# Designing a minibinder for a halobacterial tyrosine recombinase

The target is a Tyr recombinase domain-containing protein from Halobacteria, and the sequence used here may be just one of its domains. The binding site spans several helices and loops and is rich in arginine and lysine, with aromatic, polar and acidic residues among them.

Target sequence: MRLKDYDNDDGKRVWLSDDELTRLIEQAETPHQRLAFLLAGRVGLRRSEIIKVCPQDLVDGPTGDHIRVWESYAKRDKYREPPVPKEVVTIAETLAYQQDDDEPLLDVAGSTVYRWVRRAADALEEETGDRGWQYLDVHDLRRTWGTYLLEQGVIPSVVMSFGGWEDWDTFRKHYLGEFSPEAIRRERGKVDFLEGGDEEAEVVHPGTLTPTVSQHSVN

Starting binder, 93 residues: MKFDISDLPEEMRDDVHLASTIANLMAPSVGKESAKEFVKEFIEHLRSIDSDEEFDKFSEKFNELEDEIMDEIDDEASRKEGFKRLKEFLEEN

In silico complex, binder last:
């Protein structure tokens, strides 16, 4: 888990590792909770959008499975079609079996989704002893998703399109300054005169003084 | 910032927790007293709501506004603007 202050030391932005996000999703006690966590962390939906998704919004198109996020779901936003993993489709089909295609899959308030994420995070804090879980909010799951796509090499403008970010300067400030060492090594590997610059063999001392390593040691 | 809300229904308590979380994120830019007063006024407003229908309408609008602000929040300017929108929302409802 990576933490960063918003401007001063009172609030923190949270980035989960893929393993930490998987563990959060595994805390879900119902298919409804699991779908909510996946829509935030694997599809990049906002909390208000998560509670509005209907069975009819899940579509298999020329580019694979995606979700239609209508302008009416997120005030001021444009229509978008983020890709969805197969597990989202499977859970959604199971939940939709006995309901109308135009009814929300999650018939809950947005603050209920907030409570579900907080309870899952509190359980993980208790289990792991990592106090960083206290700072997790639903929007951190969407932030984790956007950063993960960038780290996997998805073109930034495509990530913005999937996430519904219209302002480049805002997106750049939030996402492009937070690349992992793995992402940096991958980008270096694309340039031939940087070949042989794999620094992993040079680091001989585990538990370096980097902030990421400091956040790893919780007990 | 702790308030006794044990008298409120669970759905209202969920909204109070959400309001407290966003107010705490705004506090460095708007001041701790302003953030605390907002949460207090929010609780007082919830207690004034007489029907489930009125609450559901208020809650939906609040949750949408909070979600939008949280997606845009970054620096001192965005915190101040977000908090202004929260206060205006509470006054309008």
């Amino acid at each position: 888990m990576r933490l960063k202050d918003y401007d001063n030391d009172d609030g923190k932005r949270v980035w989960l590792s893929d393993d930490e996000l998987t563990r959060l999703i595994e805390q879900a006690e119902t298919p409804h909770q699991r779908l909510a966590f996946l829509l935030a962390g694997r599809v990049g939906l906002r909390r208000s959008e998560i509670i509005k998704v209907c069975p009819q919004d899940l579509v298999d198109g020329p580019t694979g499975d995606h979700i239609r996020v209508w302008e009416s779901y997120a005030k001021r936003d444009k229509y978008r079609e983020p890709p969805v993993p197969k597990e989202v489709v499977t859970i959604a089909e199971t939940l939709a079996y006995q309901q109308d295609d135009d009814e929300p899959l999650l018939d809950v308030a947005g603050s209920t989704v907030y409570r579900w994420v907080r309870r899952a995070a509190d359980a993980l804090e208790e289990e792991t002893g990592d106090r960083g879980w206290q700072y997790l909010d639903v929007h951190d799951l969407r932030r984790t998703w956007g950063t993960y796509l960038l780290e996997q090499g998805v073109i930034p403008s495509v990530v913005m399109s999937f996430g519904g970010w219209e302002d480049w300067d805002t997106f750049r400030k939030h996402y492009l300054g937070e690349f992992s060492p793995e992402a940096i090594r991958r980008e270096r590997g694309k340039v031939d005169f940087l070949e042989g610059g794999d620094e992993e063999a040079e680091v001989v001392h585990p538990g370096t003084l980097t902030p990421t390593v400091s956040q790893h040691s919780v007990n | 910032m702790k308030f006794d809300i044990s008298d409120l229904p669970e759905e209202m308590r969920d909204d109070v927790h959400l309001a407290s979380t966003i107010a705490n994120l705004m506090a460095p830019s708007v001041g701790k007293e302003s953030a605390k007063e907002f949460v207090k006024e929010f609780i007082e407003h919830l207690r004034s709501i007489d029907s489930d229908e009125e609450f559901d309408k208020f809650s939906e609008k609040f949750n949408e506004l909070e979600d939008e602000i949280m997606d845009e929040i970054d620096d001192e300017a965005s915190r101040k603007e977000g908090f202004k929108r929260l206060k205006e929302f509470l006054e309008e409802n």

The structures and binding effects described here may be plausible, but all are computed rather than measured. Each trial makes one mutation in the binder and is compared with the parent sequence, meaning the best design up to that point.

## 1. Asn63Gln

What happens when Asn63, in the binder's third helix, grows by one methylene group?

Asn63Gln is predicted to impair binding severely, and it is dropped. Asn63 hydrogen-bonds to the target's Arg47 and the backbone of Ser111, and rests against Gly110. With glutamine, the model cannot place the binder reliably. The amide group is unchanged, so the likely problem is too much length for a close-fitting spot.

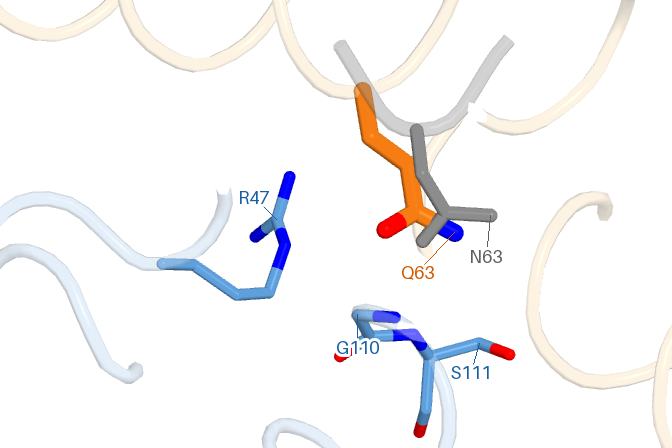
Asn63Gln near Arg47, Gly110 and Ser111, with the old side chain in gray, the new one in orange and the target's residues in blue. Only one of the repeated predictions is pictured each time, with dashes for its possible hydrogen bonds; the text follows the consensus of the predictions, so the two can differ.

## 2. Asp67Asn

One helical turn along, what does replacing an acid with its amide do?

Predicted binding is far weaker with Asp67Asn, so the parent sequence stays. Asp67 nestles against the target's Arg46, Arg47, Ser48 and His139, hydrogen-bonding to the backbone of Arg47 and Ser48 and to the Ser48 and His139 side chains. The mutant has no dependable bound structure. Arg47 and Ser48 begin a helix, where exposed backbone NH groups welcome a carboxylate. Asparagine removes the charge and turns an acceptor into a donor, which probably spoils the match.

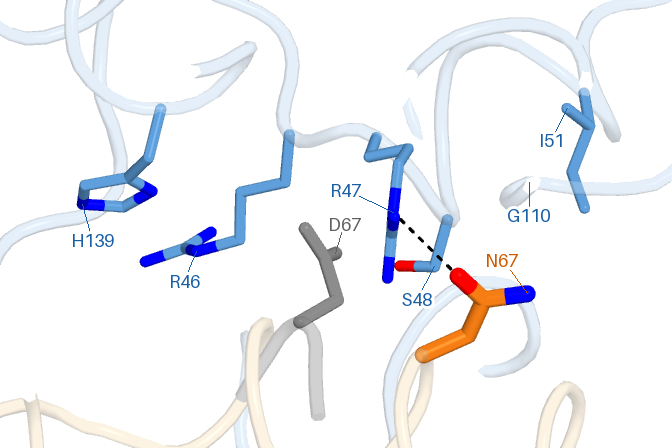
Asp67Asn with the target's Arg46, Arg47, Ser48 and His139.

## 3. Leu18Ile

How does the design fare when a leucine in the first helix becomes its isomer?

Leu18Ile is predicted to boost binding and enters the parent sequence. Leu18 lies against the target's Arg47, Ser111 and Tyr114, while isoleucine touches only Ser111 and Tyr114. Elsewhere, the binder's Asp15 and Asn63 lose hydrogen bonds to Ser111, Asn63 settles against Arg47, and the backbone of Ile73 bonds to the target's His174. The different branching may reseat the binder, but these mixed changes do not clearly explain the gain.

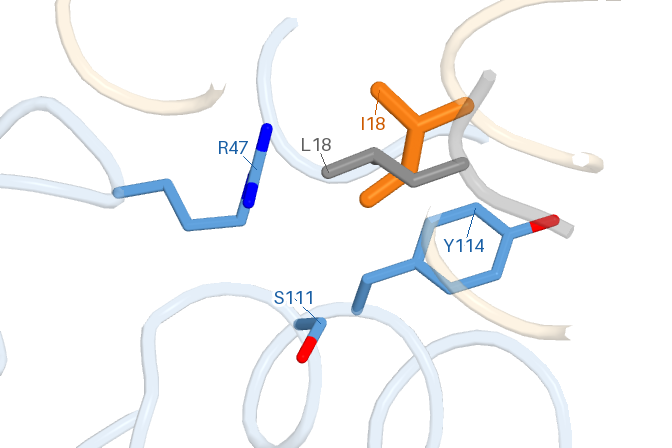
Leu18Ile with the target's Arg47, Ser111 and Tyr114.

## 4. Asp71Glu

What follows from lengthening the acid at position 71 of the third helix?

Asp71Glu is predicted to be harmless, but offers no clear gain and is not kept. Both acids form salt bridges with the target's Arg46 and Arg142. Glutamate adds hydrogen bonds to Trp165 and His174, while the binder's Ile73 loses its own bond to His174. The flexible arginines seem able to meet a carboxylate at either length.

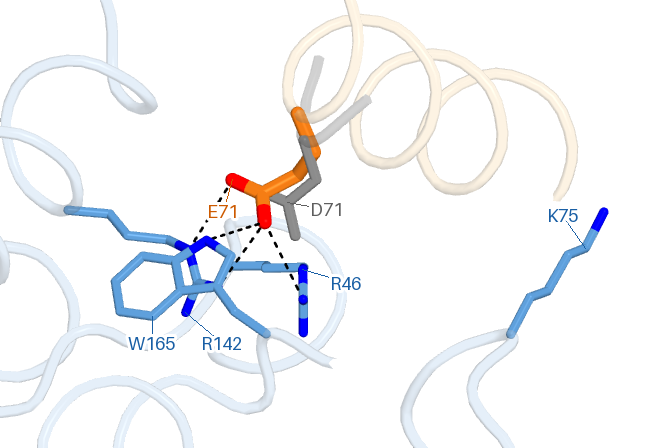
Asp71Glu with the target's Arg46, Lys75, Arg142 and Trp165.

## 5. Glu72Gln

What is the effect of neutralizing the next residue in that helix?

Predicted binding is essentially unchanged by Glu72Gln, and the parent sequence stands. Glutamate and glutamine both merely graze the target's Thr170. In this design the position lies at the margin of the interface, where its charge appears to matter little.

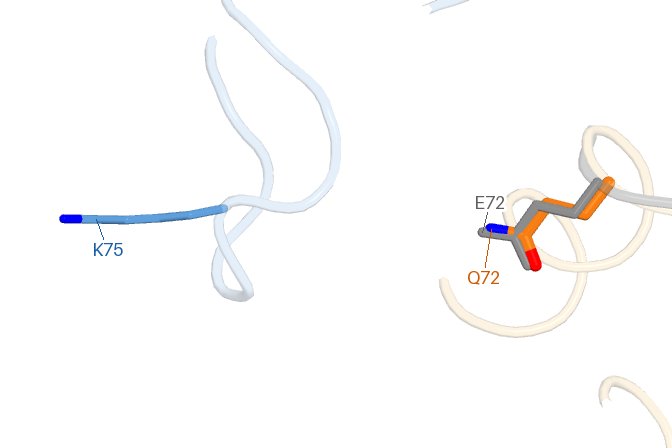
Glu72Gln with the target's Lys75.

## 6. Asp14Trp

What happens when a small acid in the first helix becomes a large aromatic residue?

With Asp14Trp the design is about as likely to bind, by the model, so Asp14 remains. Aspartate touches the target's Ser111 and forms a salt bridge with Arg115. Tryptophan gives these up and lies against Tyr114, Arg115 and Arg118. An indole ring can pair well with aromatic and arginine side chains, and this packing may repay the loss of the salt bridge.

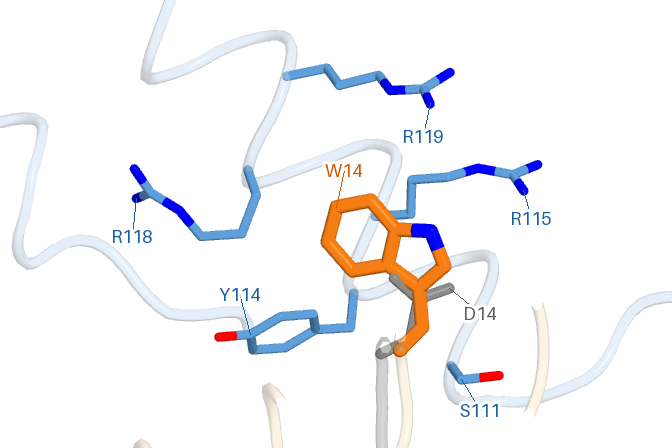
Asp14Trp with the target's Ser111, Tyr114, Arg115 and Arg118.

## 7. Asp71Asn

What if position 71 keeps its size but loses its charge?

Asp71Asn is predicted to be very harmful and is discarded. The mutant yields no trustworthy complex, and an amide cannot reproduce the aspartate's salt bridges to the target's Arg46 and Arg142. Since glutamate is tolerated, negative charge seems to matter more here than exact length.

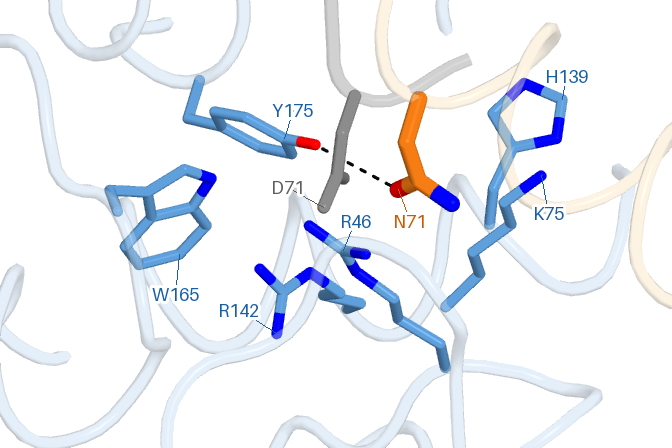
Asp71Asn with the target's Arg46, His139, Arg142 and Trp165.

## 8. Asp14Asn

How does the same acid-to-amide mutation play out at position 14?

Asp14Asn is predicted to diminish binding and is set aside. Asparagine still touches the target's Ser111 but loses both the salt bridge and the packing with Arg115. The nearby binder residue Glu10 also loses its salt bridge to Arg119. Taken with the tryptophan result, this suggests that position 14 should engage Arg115, whether by charge or by a broad surface.

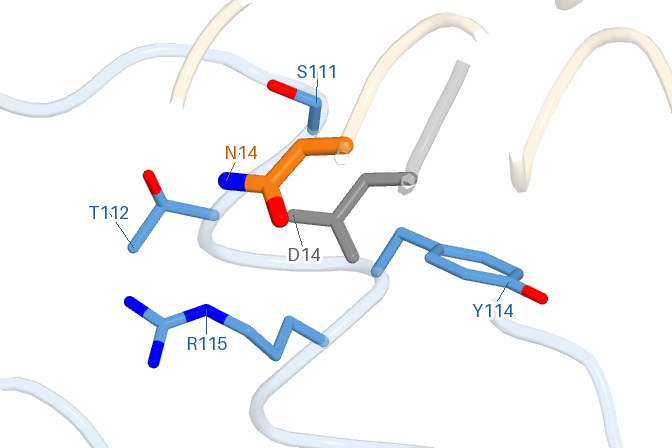
Asp14Asn with the target's Ser111, Tyr114 and Arg115.

## 9. Asp74Tyr

What does an aromatic residue do in the loop after the third helix?

Predicted binding is weaker with Asp74Tyr, which is not retained. Asp74 rests against the target's Lys173 and His174 and forms a salt bridge with Lys173. Tyrosine extends the packing to Thr170 but makes no ion pair, and the binder's Glu10 loses its bridge to the target's Arg119. Extra surface seems a poor substitute for charge pairing in this loop.

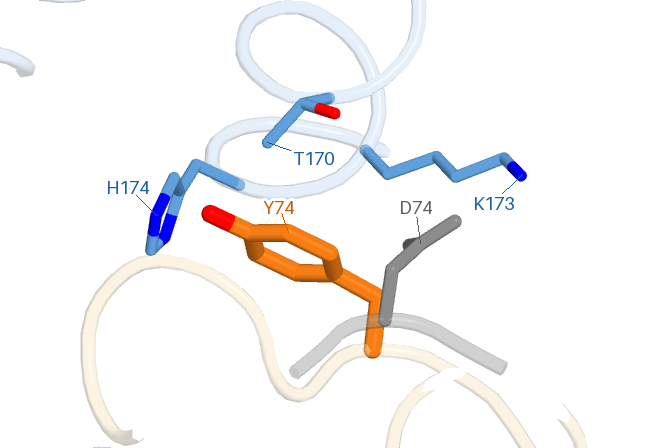
Asp74Tyr with the target's Thr170, Lys173 and His174.

## 10. Asp67Asn

How does Asp67Asn behave now that the parent sequence carries Ile18?

Asp67Asn is again predicted to impair binding severely and is rejected. In this parent sequence, Asp67 touches the target's Arg46 and hydrogen-bonds to His139 and to the backbone and side chain of Ser48. Asparagine once more leaves the binder's position uncertain, so the apparent need for aspartate holds with either residue at position 18.

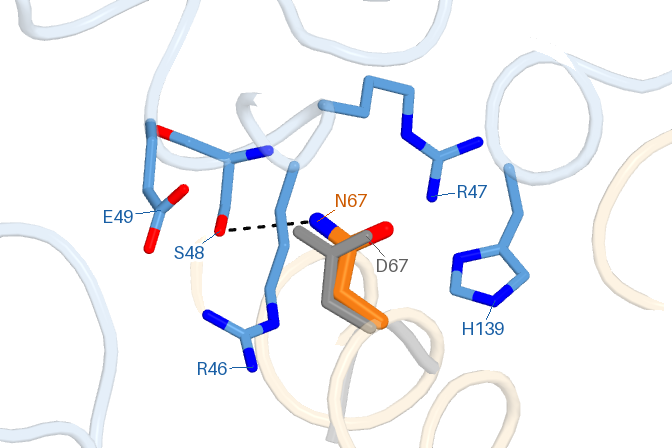
Asp67Asn with the target's Arg46, Arg47, Ser48, Glu49 and His139.

## 11. Asp67Gln

What about a longer amide at position 67?

Asp67Gln makes the design far less likely to bind, by the model, and is dropped. No reliable arrangement emerges to replace the aspartate's hydrogen bonds with the target's Ser48 and His139. Added reach evidently does not make up for the missing carboxylate.

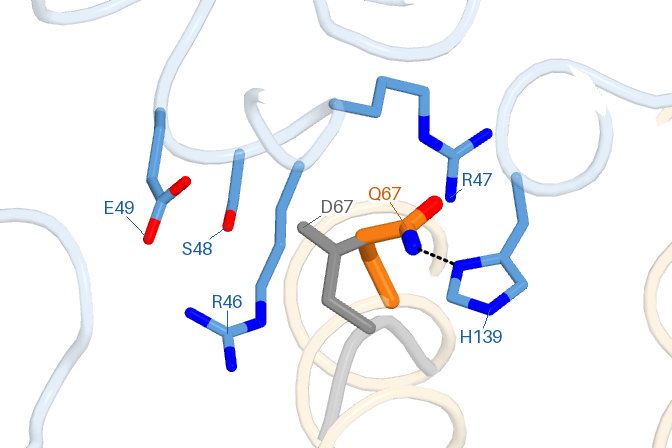
Asp67Gln with the target's Arg46, Ser48 and His139.

## 12. Asp67Thr

How does a short side chain with a hydroxyl group do there?

Predicted binding is much weaker with Asp67Thr, so aspartate stays. The model again finds no convincing complex. Threonine can form hydrogen bonds, but it is neutral and branches close to the backbone. All the replacements tried here lack a negative charge, which suggests that polarity alone does not satisfy the pocket around the target's Ser48.

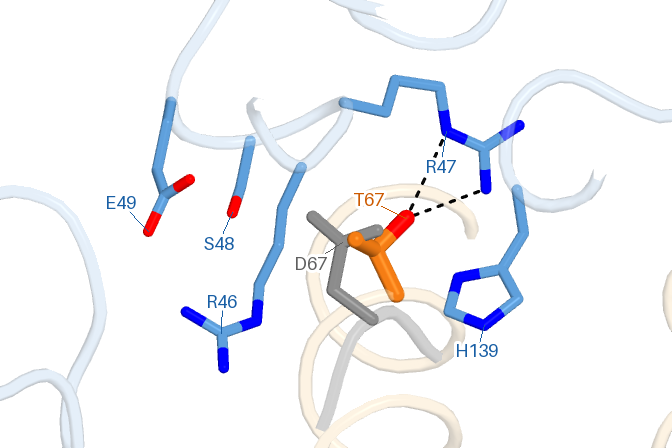
Asp67Thr with the target's Arg46, Ser48 and His139.

## 13. Asp74Lys

What comes of reversing the charge at loop position 74?

Asp74Lys is predicted to be harmless, though not helpful, and the parent sequence is unchanged. Lysine gives up the salt bridge to the target's Lys173 and forms one with Asp167 instead. It also lies against Asp169 and Lys173, with a backbone hydrogen bond to the latter. This patch offers partners of both signs, which may explain why either charge does better than neutral tyrosine.

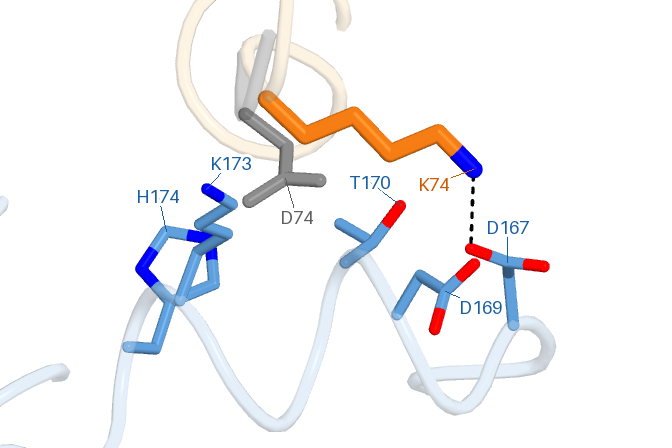
Asp74Lys with the target's Asp167, Asp169, Lys173 and His174.

## 14. Asn63Asp

What happens when the amide at position 63 becomes an acid?

Asn63Asp is predicted to improve binding and joins Leu18Ile in the parent sequence. Asparagine touches and hydrogen-bonds to the target's Arg47, whereas aspartate forms a salt bridge with it. The mutation probably works by adding a complementary charge without the extra length that glutamine brings.

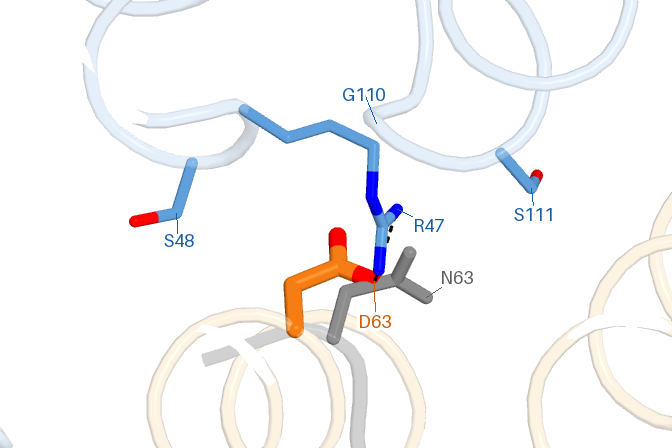
Asn63Asp with the target's Arg47, Ser48, Gly110 and Ser111.

## 15. Arg79Asn

What is the result of putting a short, neutral residue in place of Arg79 in the fourth helix?

Arg79Asn is predicted to be harmful and is not carried forward. Arginine forms a salt bridge with the target's Asp7, while asparagine makes no lasting contact. The binder's Ile73 also loses its backbone hydrogen bond to the target's His174. Asparagine presumably lacks the reach and charge to hold this edge of the interface.

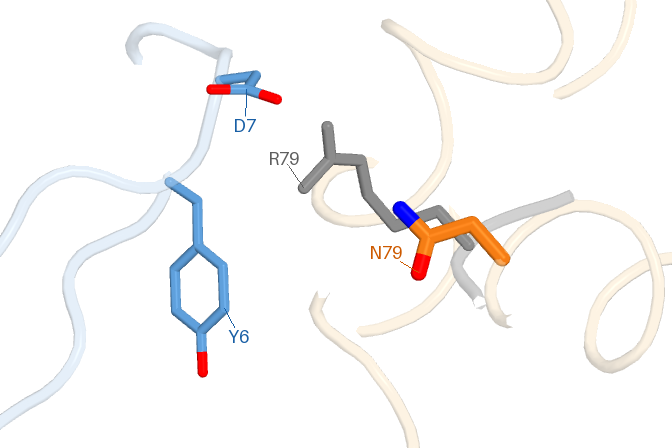
Arg79Asn with the target's Tyr6 and Asp7.

## 16. Met70Gln

How does the design respond when a methionine in the third helix becomes a polar residue of similar size?

Met70Gln is predicted to be helpful and is added to the parent sequence. Methionine simply rests against the target's His139. Glutamine keeps that contact and adds a hydrogen bond to Asp137, which likely suits these polar surroundings better. Nearby, the binder's Asp71 takes over from Asp67 in bonding to His139. Binder residue Arg79 loses its salt bridge to the target's Asp7, so that pairing does not appear essential.

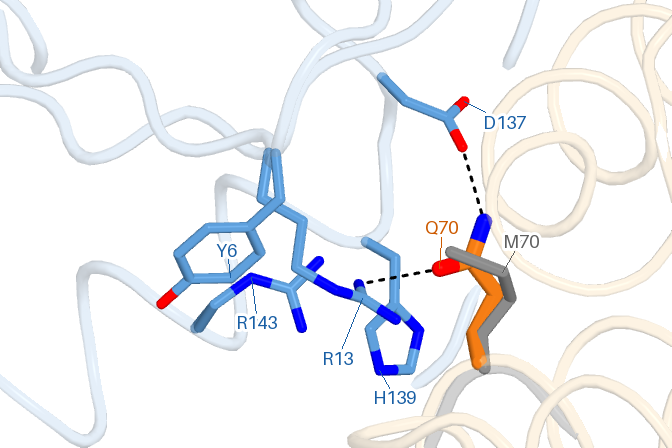
Met70Gln with the target's Asp137, His139 and Arg143.

## 17. Glu11Gln

What does removing the charge from Glu11, in the first helix, do?

Glu11Gln leaves predicted binding about the same and is not adopted. Glutamate only brushes the target's Ser111, and glutamine has similarly faint contact with Ala109, Ser111 and Thr112. With no salt bridge to lose, this position seems indifferent to the exchange.

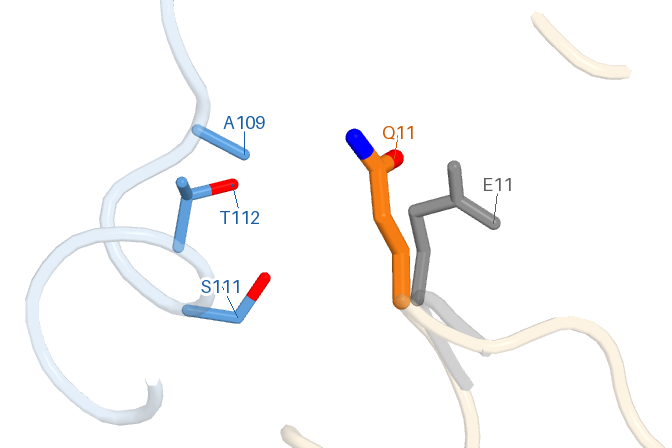
Glu11Gln with the target's Ala109, Ser111 and Thr112.

## 18. Gln70Tyr

What happens when position 70 takes an aromatic ring?

Gln70Tyr is predicted to diminish binding sharply, so glutamine is retained. Tyrosine still touches the target's His139, but hydrogen-bonds to Tyr6 rather than Asp137. The binder's Asp67 loses its bond to the backbone of the target's Arg47, though it gains one to His139. The bulky ring may disturb this important neighbor, but the contacts alone do not account for so large a drop.

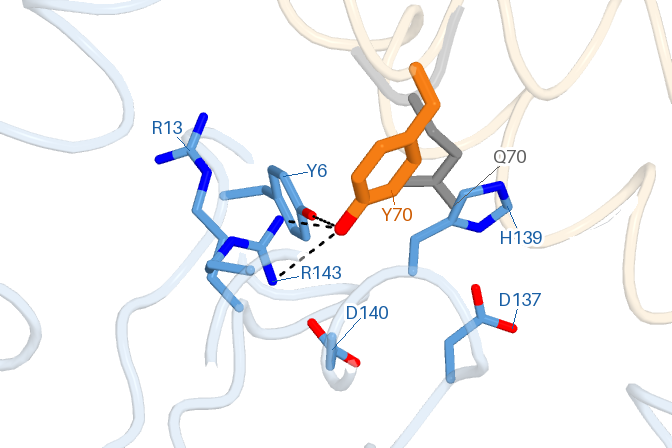
Gln70Tyr with the target's Tyr6, Asp137 and His139.

## The resulting design

The best design carries Leu18Ile, Asn63Asp and Met70Gln. Its predicted binding is far stronger than that of the starting binder, and its interface is modelled with confidence.

Final sequence: MKFDISDLPEEMRDDVHIASTIANLMAPSVGKESAKEFVKEFIEHLRSIDSDEEFDKFSEKFDELEDEIQDEIDDEASRKEGFKRLKEFLEEN

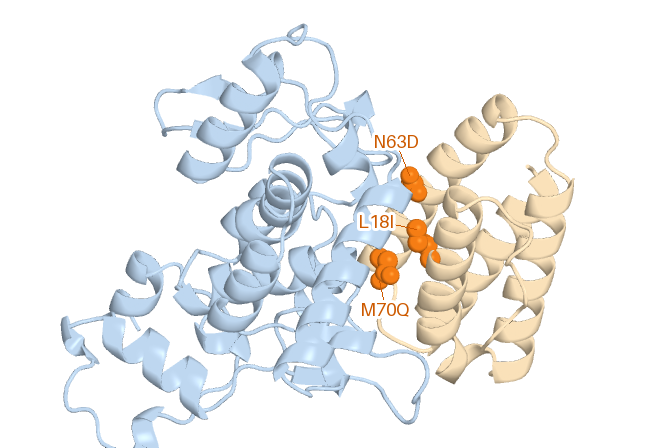
The whole final complex, with the target in pale blue, the binder in pale orange and the side chains that differ from the start as orange spheres.

## What this target wants from a binder

The predictions favor a row of acids along the binder's third helix, facing the target's basic surface. Position 67 calls for aspartate, which bonds to the start of the target helix at Arg47 and Ser48. Position 71 needs a negative charge, aspartate or glutamate, for the target's Arg46 and Arg142. Position 63 does best with a short acid beside Arg47, and position 70 with glutamine, which reaches Asp137 while touching His139.

In the first helix, the model prefers isoleucine to leucine at position 18, against the target's Ser111 and Tyr114. Position 14 should engage Arg115, as either aspartate or tryptophan does. Loop position 74 accepts either charge, and arginine is favored over asparagine at 79. Marginal positions 11 and 72 tolerate glutamine.

Above all, the predictions argue against neutral replacements at 67 and 71, the longer glutamine at 63 and tyrosine at 70. Asparagine at 14 or 79 and tyrosine at 74 carry smaller but clear predicted costs.